# Side-chain changes in a minibinder against a late competence protein

The target was a late competence protein from Bacillaceae, or possibly one domain of it. Its modelled binding site combined a helical face, bearing both polar and nonpolar side chains, with a neighboring β-strand.

Target sequence: MSSTTITPQEAELIAKQVKEQLILAQHVAIAHNRNVHIRVDQDTKEFRIRFAIGGDYLVVPFQHSSMLFERMTIFPNSIYFLPNGHPGVSGSFSLRIGDHKYQYTVYLGKGMVAYRKM

Starting minibinder, 73 residues: MTFAEYAERFRQAASRSETEAMLDFLLAVDEGTPGERRALVELAKRLLSPTSAFQRMTFSDPAGDRLVVDLDA

In silico complex, binder last:
């Protein structure tokens, strides 16, 4: 992984966008009445919103080449949303963006996703 | 809801909330004909910020059609 300088403001924008991508996946599950799964592919640098059957629904390239997702209690690929929008798992993962690091937490219940700078 | 209704919601949301806009975009795509989908993609190229998380994206509807949105294309 290359070290790349990025400003705090740029990193915060990306961190917010990743939260928004997770919320979008939740809404897709509700709108289509289907399970939706998160897949992060760190080799191709893509964030994928997938149906369990039918494959990729939306593929979003990483916003910056320095982005690296890491397990804390879960890795993002464990995350899925039920047709009512509730997550099927709960836990935390981290995202590095250049020299900055963010913790994301997926809460059971209403499907809340929160993040904070570490 | 129809393609036209979702597409209008996308147009209205694009300057306010990227997440709302993208949901409406995806729902419009699901309701649209191939021609409507192509027109909506061209609209998205004009309305989405060059720094949007969705600058390049690929989506597939359940029927297997795929569309690529690429603001650099």
């Amino acid at each position: 992984m290359s070290s790349t300088t990025i400003t705090p403001q740029e990193a915060e924008l990306i961190a917010k966008q990743v939260k928004e991508q997770l919320i979008l996946a939740q809404h897709v599950a509700i709108a289509h009445n289907r399970n939706v799964h998160i897949r992060v592919d760190q080799d191709t640098k893509e964030f994928r919103i997938r149906f369990a059957i039918g494959g990729d629904y939306l593929v979003v390239p990483f916003q910056h080449s320095s982005m690296l997702f890491e397990r804390m209690t879960i890795f993002p690929n464990s995350i899925y949303f039920l047709p009512n929008g509730h997550p099927g798992v709960s836990g935390s993962f981290s995202l590095r963006i250049g020299d900055h690091k963010y913790q994301y937490t997926v809460y059971l219940g209403k499907g809340m996703v929160a993040y904070r700078k570490m | 809801m129809t393609f036209a209704e979702y597409a209008e919601r996308f147009r209205q949301a694009a300057s306010r909330s990227e997440t709302e806009a993208m949901l409406d975009f995806l729902l419009a795509v699901d309701e649209g004909t191939p021609g409507e989908r192509r027109a909506l993609v061209e609209l998205a190229k004009r309305l989405l910020s060059p720094t949007s998380a969705f600058q390049r994206m690929t989506f597939s509807d359940p029927a297997g059609d795929r569309l690529v949105v690429d603001l650099d294309a």

The binder met this site with its second helix, its first strand and the loop preceding that strand. All structures and binding outcomes described here were computed, and none came from an assay. Each variant carried one mutation and was compared with its parent sequence, the best design up to that point.

## Variant 1: F54Y

Binder F54, in the loop, rested against target Q21, L24 and V60. In the complex, F54Y was predicted to reduce affinity, and it was dropped. Tyrosine adds a hydroxyl that this parent may have accommodated poorly, but no reliable binding geometry emerged to confirm that.

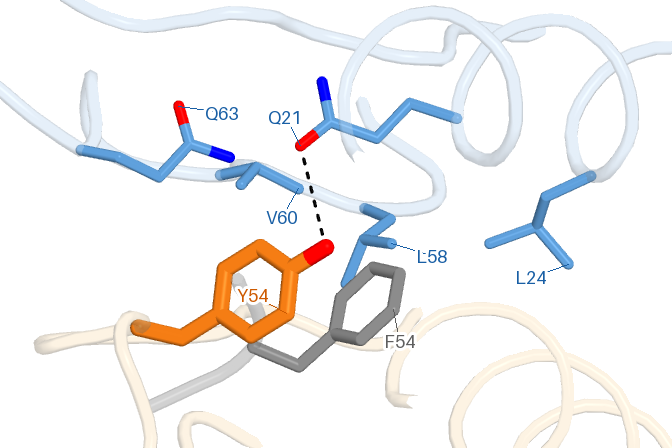
Binder F54Y near target Q21, L24, L58, V60 and Q63, with the old side chain gray, the new one orange and target residues blue. The close-ups each come from a single predicted structure, whose polar contacts are dashed; only those that persist from model to model count as bonds in the text.

## Variant 2: T19M

Binder T19, on the second helix, touched target L24. Judged against the parent sequence, the T19M variant's predicted hold was looser, so threonine stayed. The variant could not be placed with confidence; methionine may have been too long for the space.

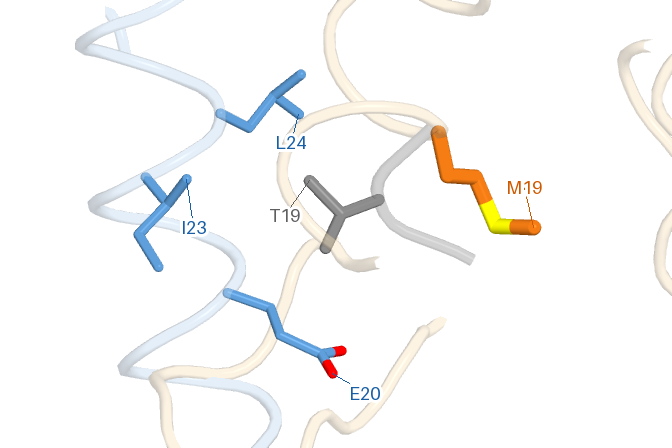
Binder T19M, overlaid on the parent's pose, beside target E20, I23 and L24.

## Variant 3: D30W

Farther along that helix, binder D30 formed hydrogen bonds with target H32 and Y57. Modelling of D30W indicated impaired binding, and aspartate was retained. The new contacts were uncertain, but a bulky indole cannot accept hydrogen bonds as a carboxylate does, a plausible reason for the loss.

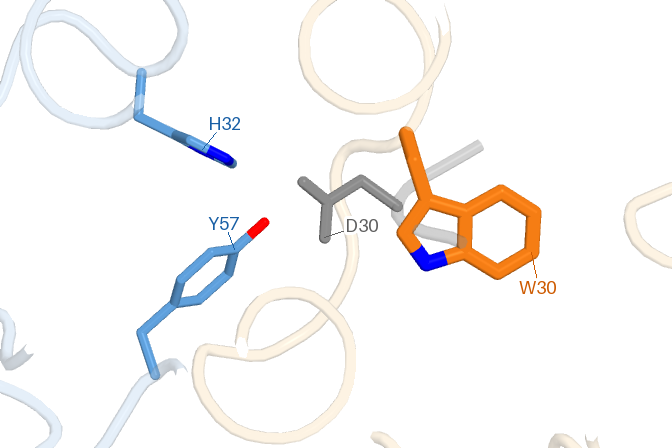
Binder D30W, overlaid on the parent's pose, beside target H32 and Y57.

## Variant 4: L23F

Binder L23, also on the second helix, lay against target H27. When L23F was evaluated, it gave a looser predicted binder than the parent sequence and was set aside. No dependable complex was obtained. A rigid aromatic ring perhaps fitted the target helix less well than leucine.

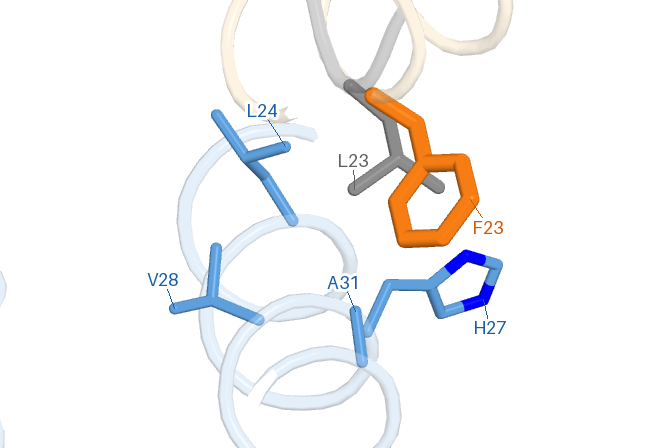
Binder L23F, overlaid on the parent's pose, near target L24, H27, V28 and A31.

## Variant 5: D61T

Binder D61, in the first strand, had no persistent contact with the target. The binder with D61T was expected to bind far more avidly, and it became the parent sequence.

T61 made no persistent contact either, so the contacts did not explain the gain. Threonine favors strand conformations and may have steadied this segment, or removing a negative charge may have helped.

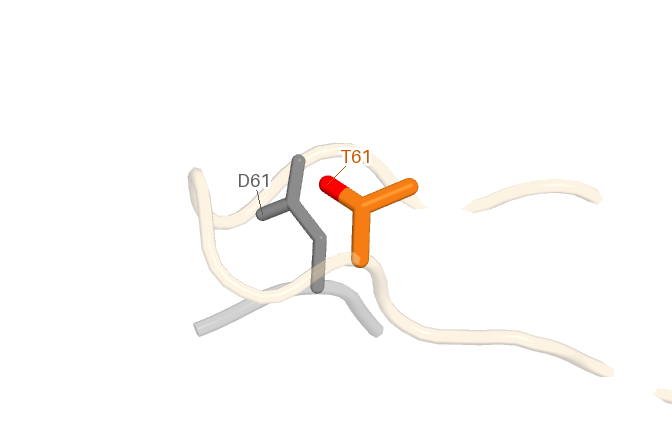
Binder D61T, with no target residue near enough to be drawn.

## Variant 6: E18R

Binder E18, on the second helix, sat near the similarly charged target E20. Swapping in arginine left a weaker predicted binder, and glutamate stayed. R18 lay against target E20 and formed a salt bridge with it, but also approached the positive target K16. That repulsion may have outweighed the new attraction.

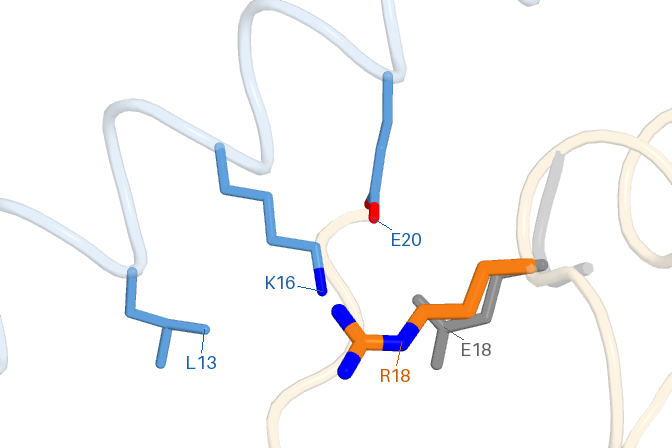
Binder E18R with target L13, K16 and E20.

## Variant 7: L23Q

In the D61T parent, binder L23 nestled among target H27, V28 and A31. L23Q was computed to reduce affinity sharply and was discarded. Its position on the target was unresolved, but a polar amide probably suited this largely nonpolar patch poorly. Together with L23F, this suggested that both shape and hydrophobicity mattered.

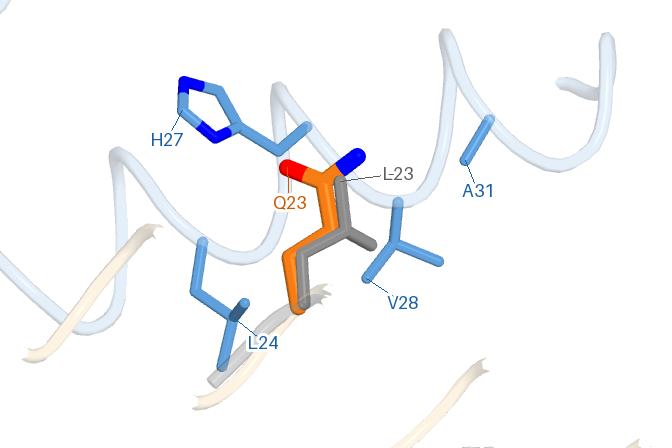
Binder L23Q with target L24, H27, V28 and A31.

## Variant 8: A53S

Binder A53, in the loop, touched target Q17. Relative to the parent sequence, the A53S variant's modelled hold was far looser, and alanine remained. With no trustworthy complex, the cause was unclear. The added hydroxyl might have been shielded from water without finding a partner, or might have altered the loop's conformation.

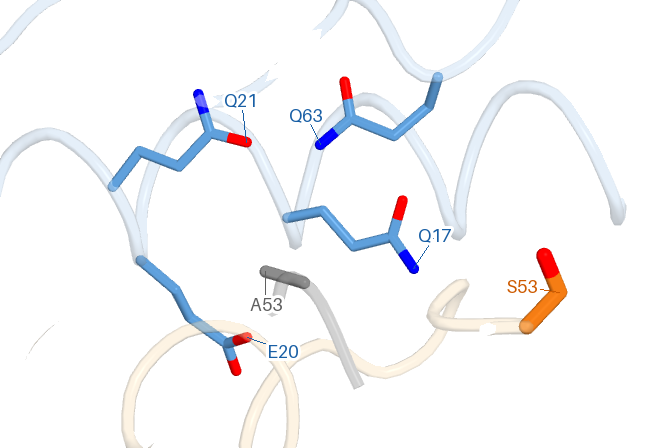
Binder A53S, overlaid on the parent's pose, near target Q17, E20, Q21 and Q63.

## Variant 9: L26K

From the second helix, binder L26 bridged L24 on the target helix and Y57 and L58 on the target strand. The prediction for L26K was impaired binding, so leucine was kept.

K26 retained only the contact with target Y57. Elsewhere, binder S60 lost its backbone hydrogen bond to that residue and binder F54 left target Q21, although binder E20 gained a contact with target H27. Placing a charge in this hydrophobic cluster probably disturbed the neighboring strand pairing.

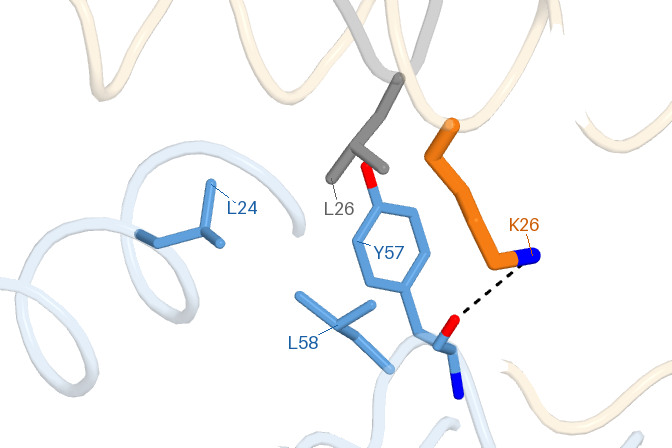
Binder L26K with target L24, Y57 and L58.

## Variant 10: T19V

In the current parent, binder T19 contacted target I23 and L24. Evaluation of T19V predicted a much looser binder, which was not carried forward. Its placement was uncertain. Valine resembles threonine in shape but has a methyl in place of the hydroxyl, which suggested that the polar group mattered.

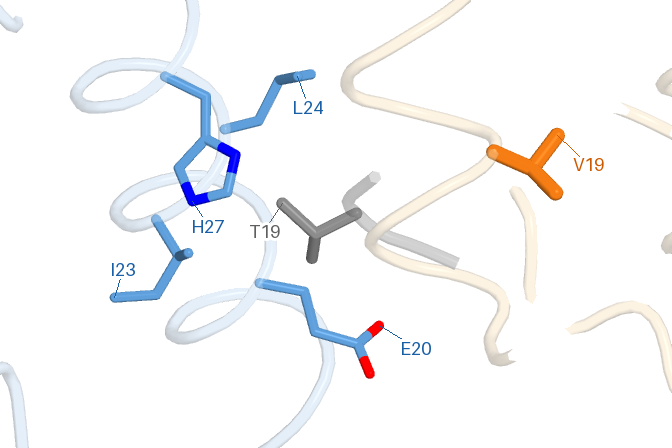
Binder T19V, overlaid on the parent's pose, near target E20, I23, L24 and H27.

## Variant 11: S60N

Binder S60, in the first strand, shared a backbone hydrogen bond with target Y57. The binder with S60N was predicted to bind far more avidly, and this mutation joined D61T in the parent sequence.

N60 kept that bond and added another to the backbone of target D56, while binder P62 settled against target Y57. The longer amide side chain probably fastened this end of the paired strands.

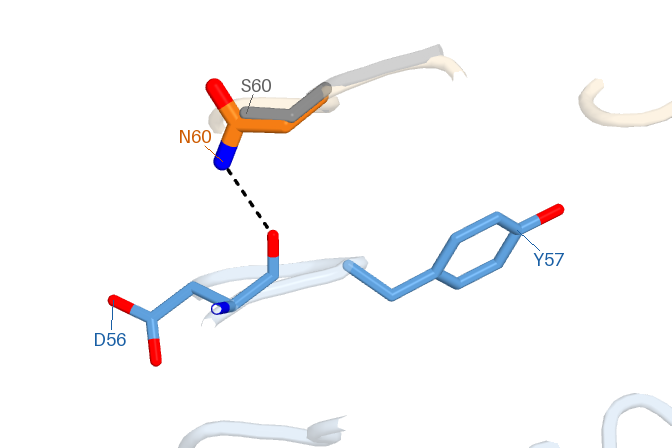
Binder S60N with target D56 and Y57.

## Variant 12: T19A

Binder T19 now touched target I23, L24 and H27. Substituting alanine left a far weaker binder in the prediction, and threonine was retained. No reliable arrangement emerged, but alanine lacks both the hydroxyl and some packing surface. The three replacements together implied a need for threonine's combination of compact shape and polarity.

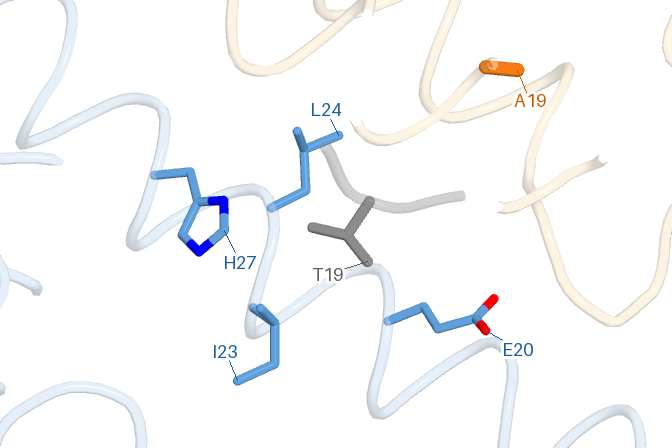
Binder T19A, overlaid on the parent's pose, near target E20, I23, L24 and H27.

## Variant 13: A53R

Binder A53 still lay against target Q17. In the modelled complex, A53R was a strongly affinity-reducing mutation, and it was dropped.

R53 kept that contact and formed a salt bridge with target E20, and binder D30 gained hydrogen bonds to target H32 and Y57. However, binder T19 separated from target I23 and L24, and binder L23 exchanged target V28 for L24. The new polar bonds apparently did not repay the disturbed helix packing. As with serine, the result suggested that a small nonpolar residue fitted best.

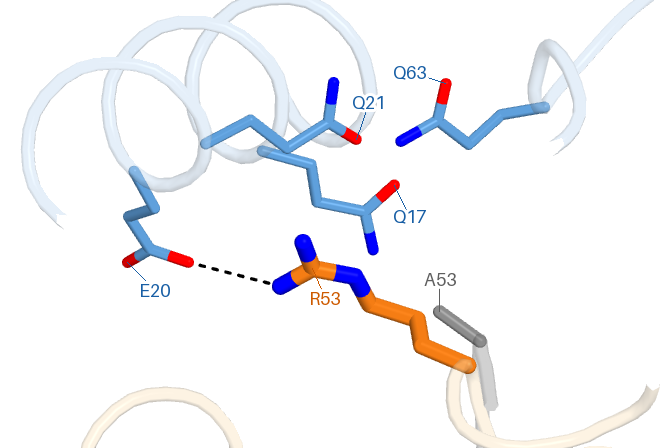
Binder A53R, with the parent overlaid on the new pose, near target Q17, E20, Q21 and Q63.

## Variant 14: F54Y

With D61T and S60N present, binder F54 touched target Q21 and L24. Judged against this parent, the F54Y variant's predicted hold was firmer, and it became the new parent sequence.

Y54 rested on target L24 and V60. Hydrogen bonds appeared from binder T19 to target E20 and from binder D30 to target H32 and Y57, and binder E18 no longer sat close to target E20. Since Y54 itself showed no hydrogen bond to the target, it may have helped by subtly reseating the binder. The same mutation had lowered predicted affinity in the starting design, so its effect depended on the surrounding sequence.

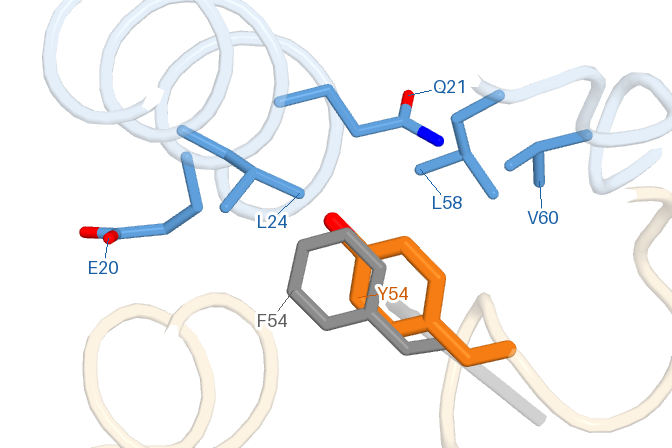
Binder F54Y with target E20, Q21, L24, L58 and V60.

## Variant 15: R56K

Binder R56, in the first strand, leaned on target P61. Modelling of R56K indicated essentially unaltered binding, and the parent sequence stood. K56 made the same contact, probably because either side chain could lay its aliphatic stem against the proline ring.

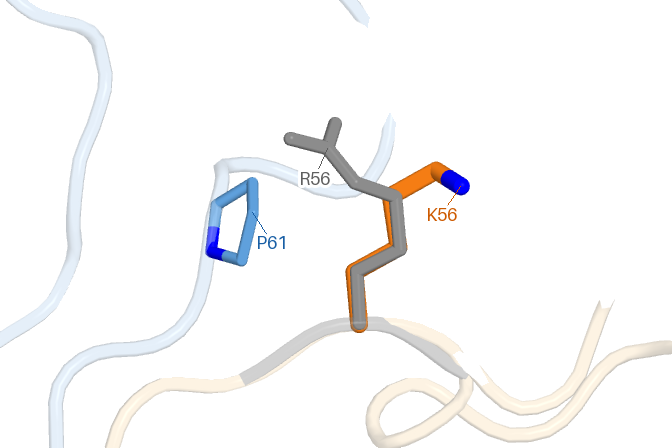
Binder R56K with target P61.

## Variant 16: S49P

Binder S49 sat in a loop without a lasting target contact. On evaluation, S49P was predicted to bind about as tightly as the parent sequence, which was kept. P49 also made no lasting contact, and the loop seemingly tolerated proline's restricted backbone without benefiting from it.

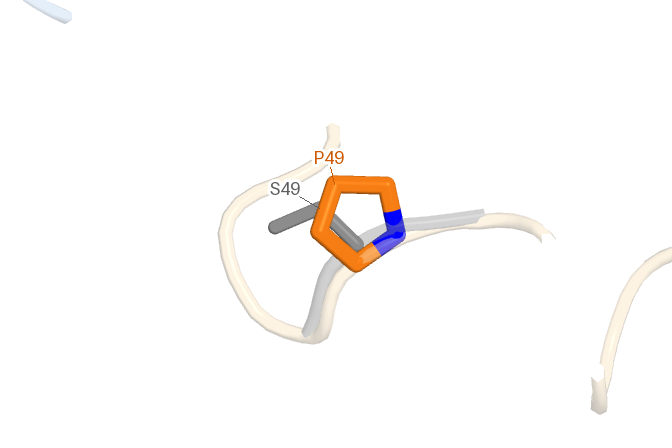
Binder S49P, with no target residue near enough to be drawn.

## Variant 17: L26F

Binder L26 still spanned target L24, Y57 and L58. Swapping in phenylalanine left predicted binding about equally good, so leucine stayed.

F26 touched target Y57 and L58 but not L24. Binder M22 also lost target L24, and binder L27 and D30 lost their interactions with target H32. The ring's broader nonpolar surface may have offset these losses, something the charged lysine could not offer at this position.

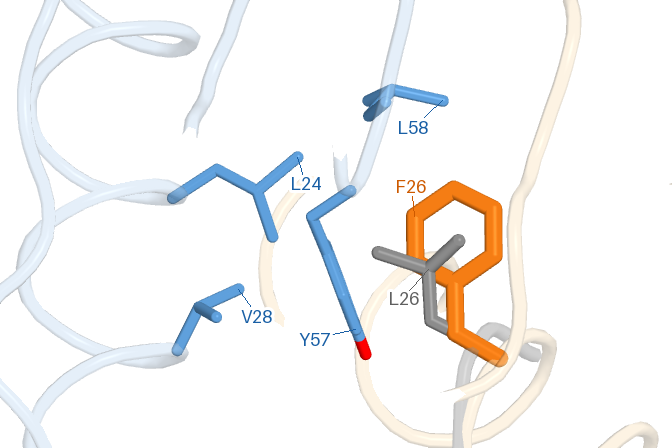
Binder L26F with target L24, V28, Y57 and L58.

## The resulting design and its interface

The best design carried D61T, S60N and F54Y. It was predicted to bind far better than the starting design, and its interface was modelled with confidence.

Final sequence: MTFAEYAERFRQAASRSETEAMLDFLLAVDEGTPGERRALVELAKRLLSPTSAYQRMTFNTPAGDRLVVDLDA

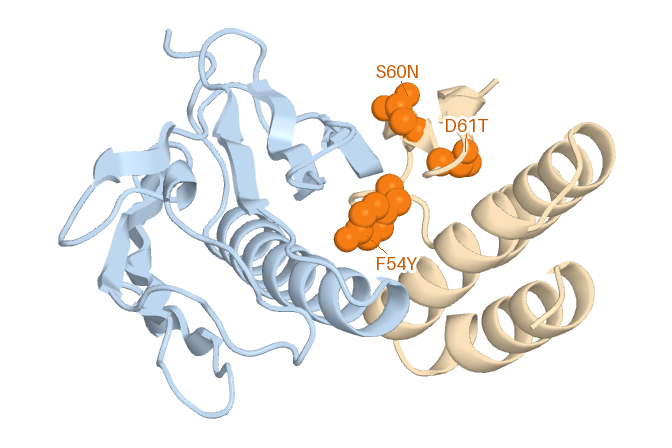
The whole final complex, with the target pale blue, the binder pale orange and the side chains changed by F54Y, S60N and D61T as orange spheres.

Against the target helix, the predictions favored a nonpolar ridge of binder M22, L23, L26 and L27, with leucine at 23 and either leucine or phenylalanine at 26. Polar residues flanked this ridge: binder T19 hydrogen-bonded to target E20, and binder D30 to target H32 and Y57.

Along the target strand, they favored backbone pairing of binder T58 and N60 with target V59 and Y57, reinforced by the asparagine's bond to the backbone of target D56. Binder position 61 preferred threonine to aspartate despite lacking a contact, and position 56 accepted arginine or lysine. The binder loop did best with alanine at 53 and, once T61 and N60 were present, tyrosine at 54.

The binder changes to avoid, according to the predictions, were glutamine or phenylalanine at 23, lysine at 26, tryptophan at 30, serine at 53 and nonpolar replacements for T19. Arginine at 18 or 53 was also disfavored, even though each formed a salt bridge with target E20.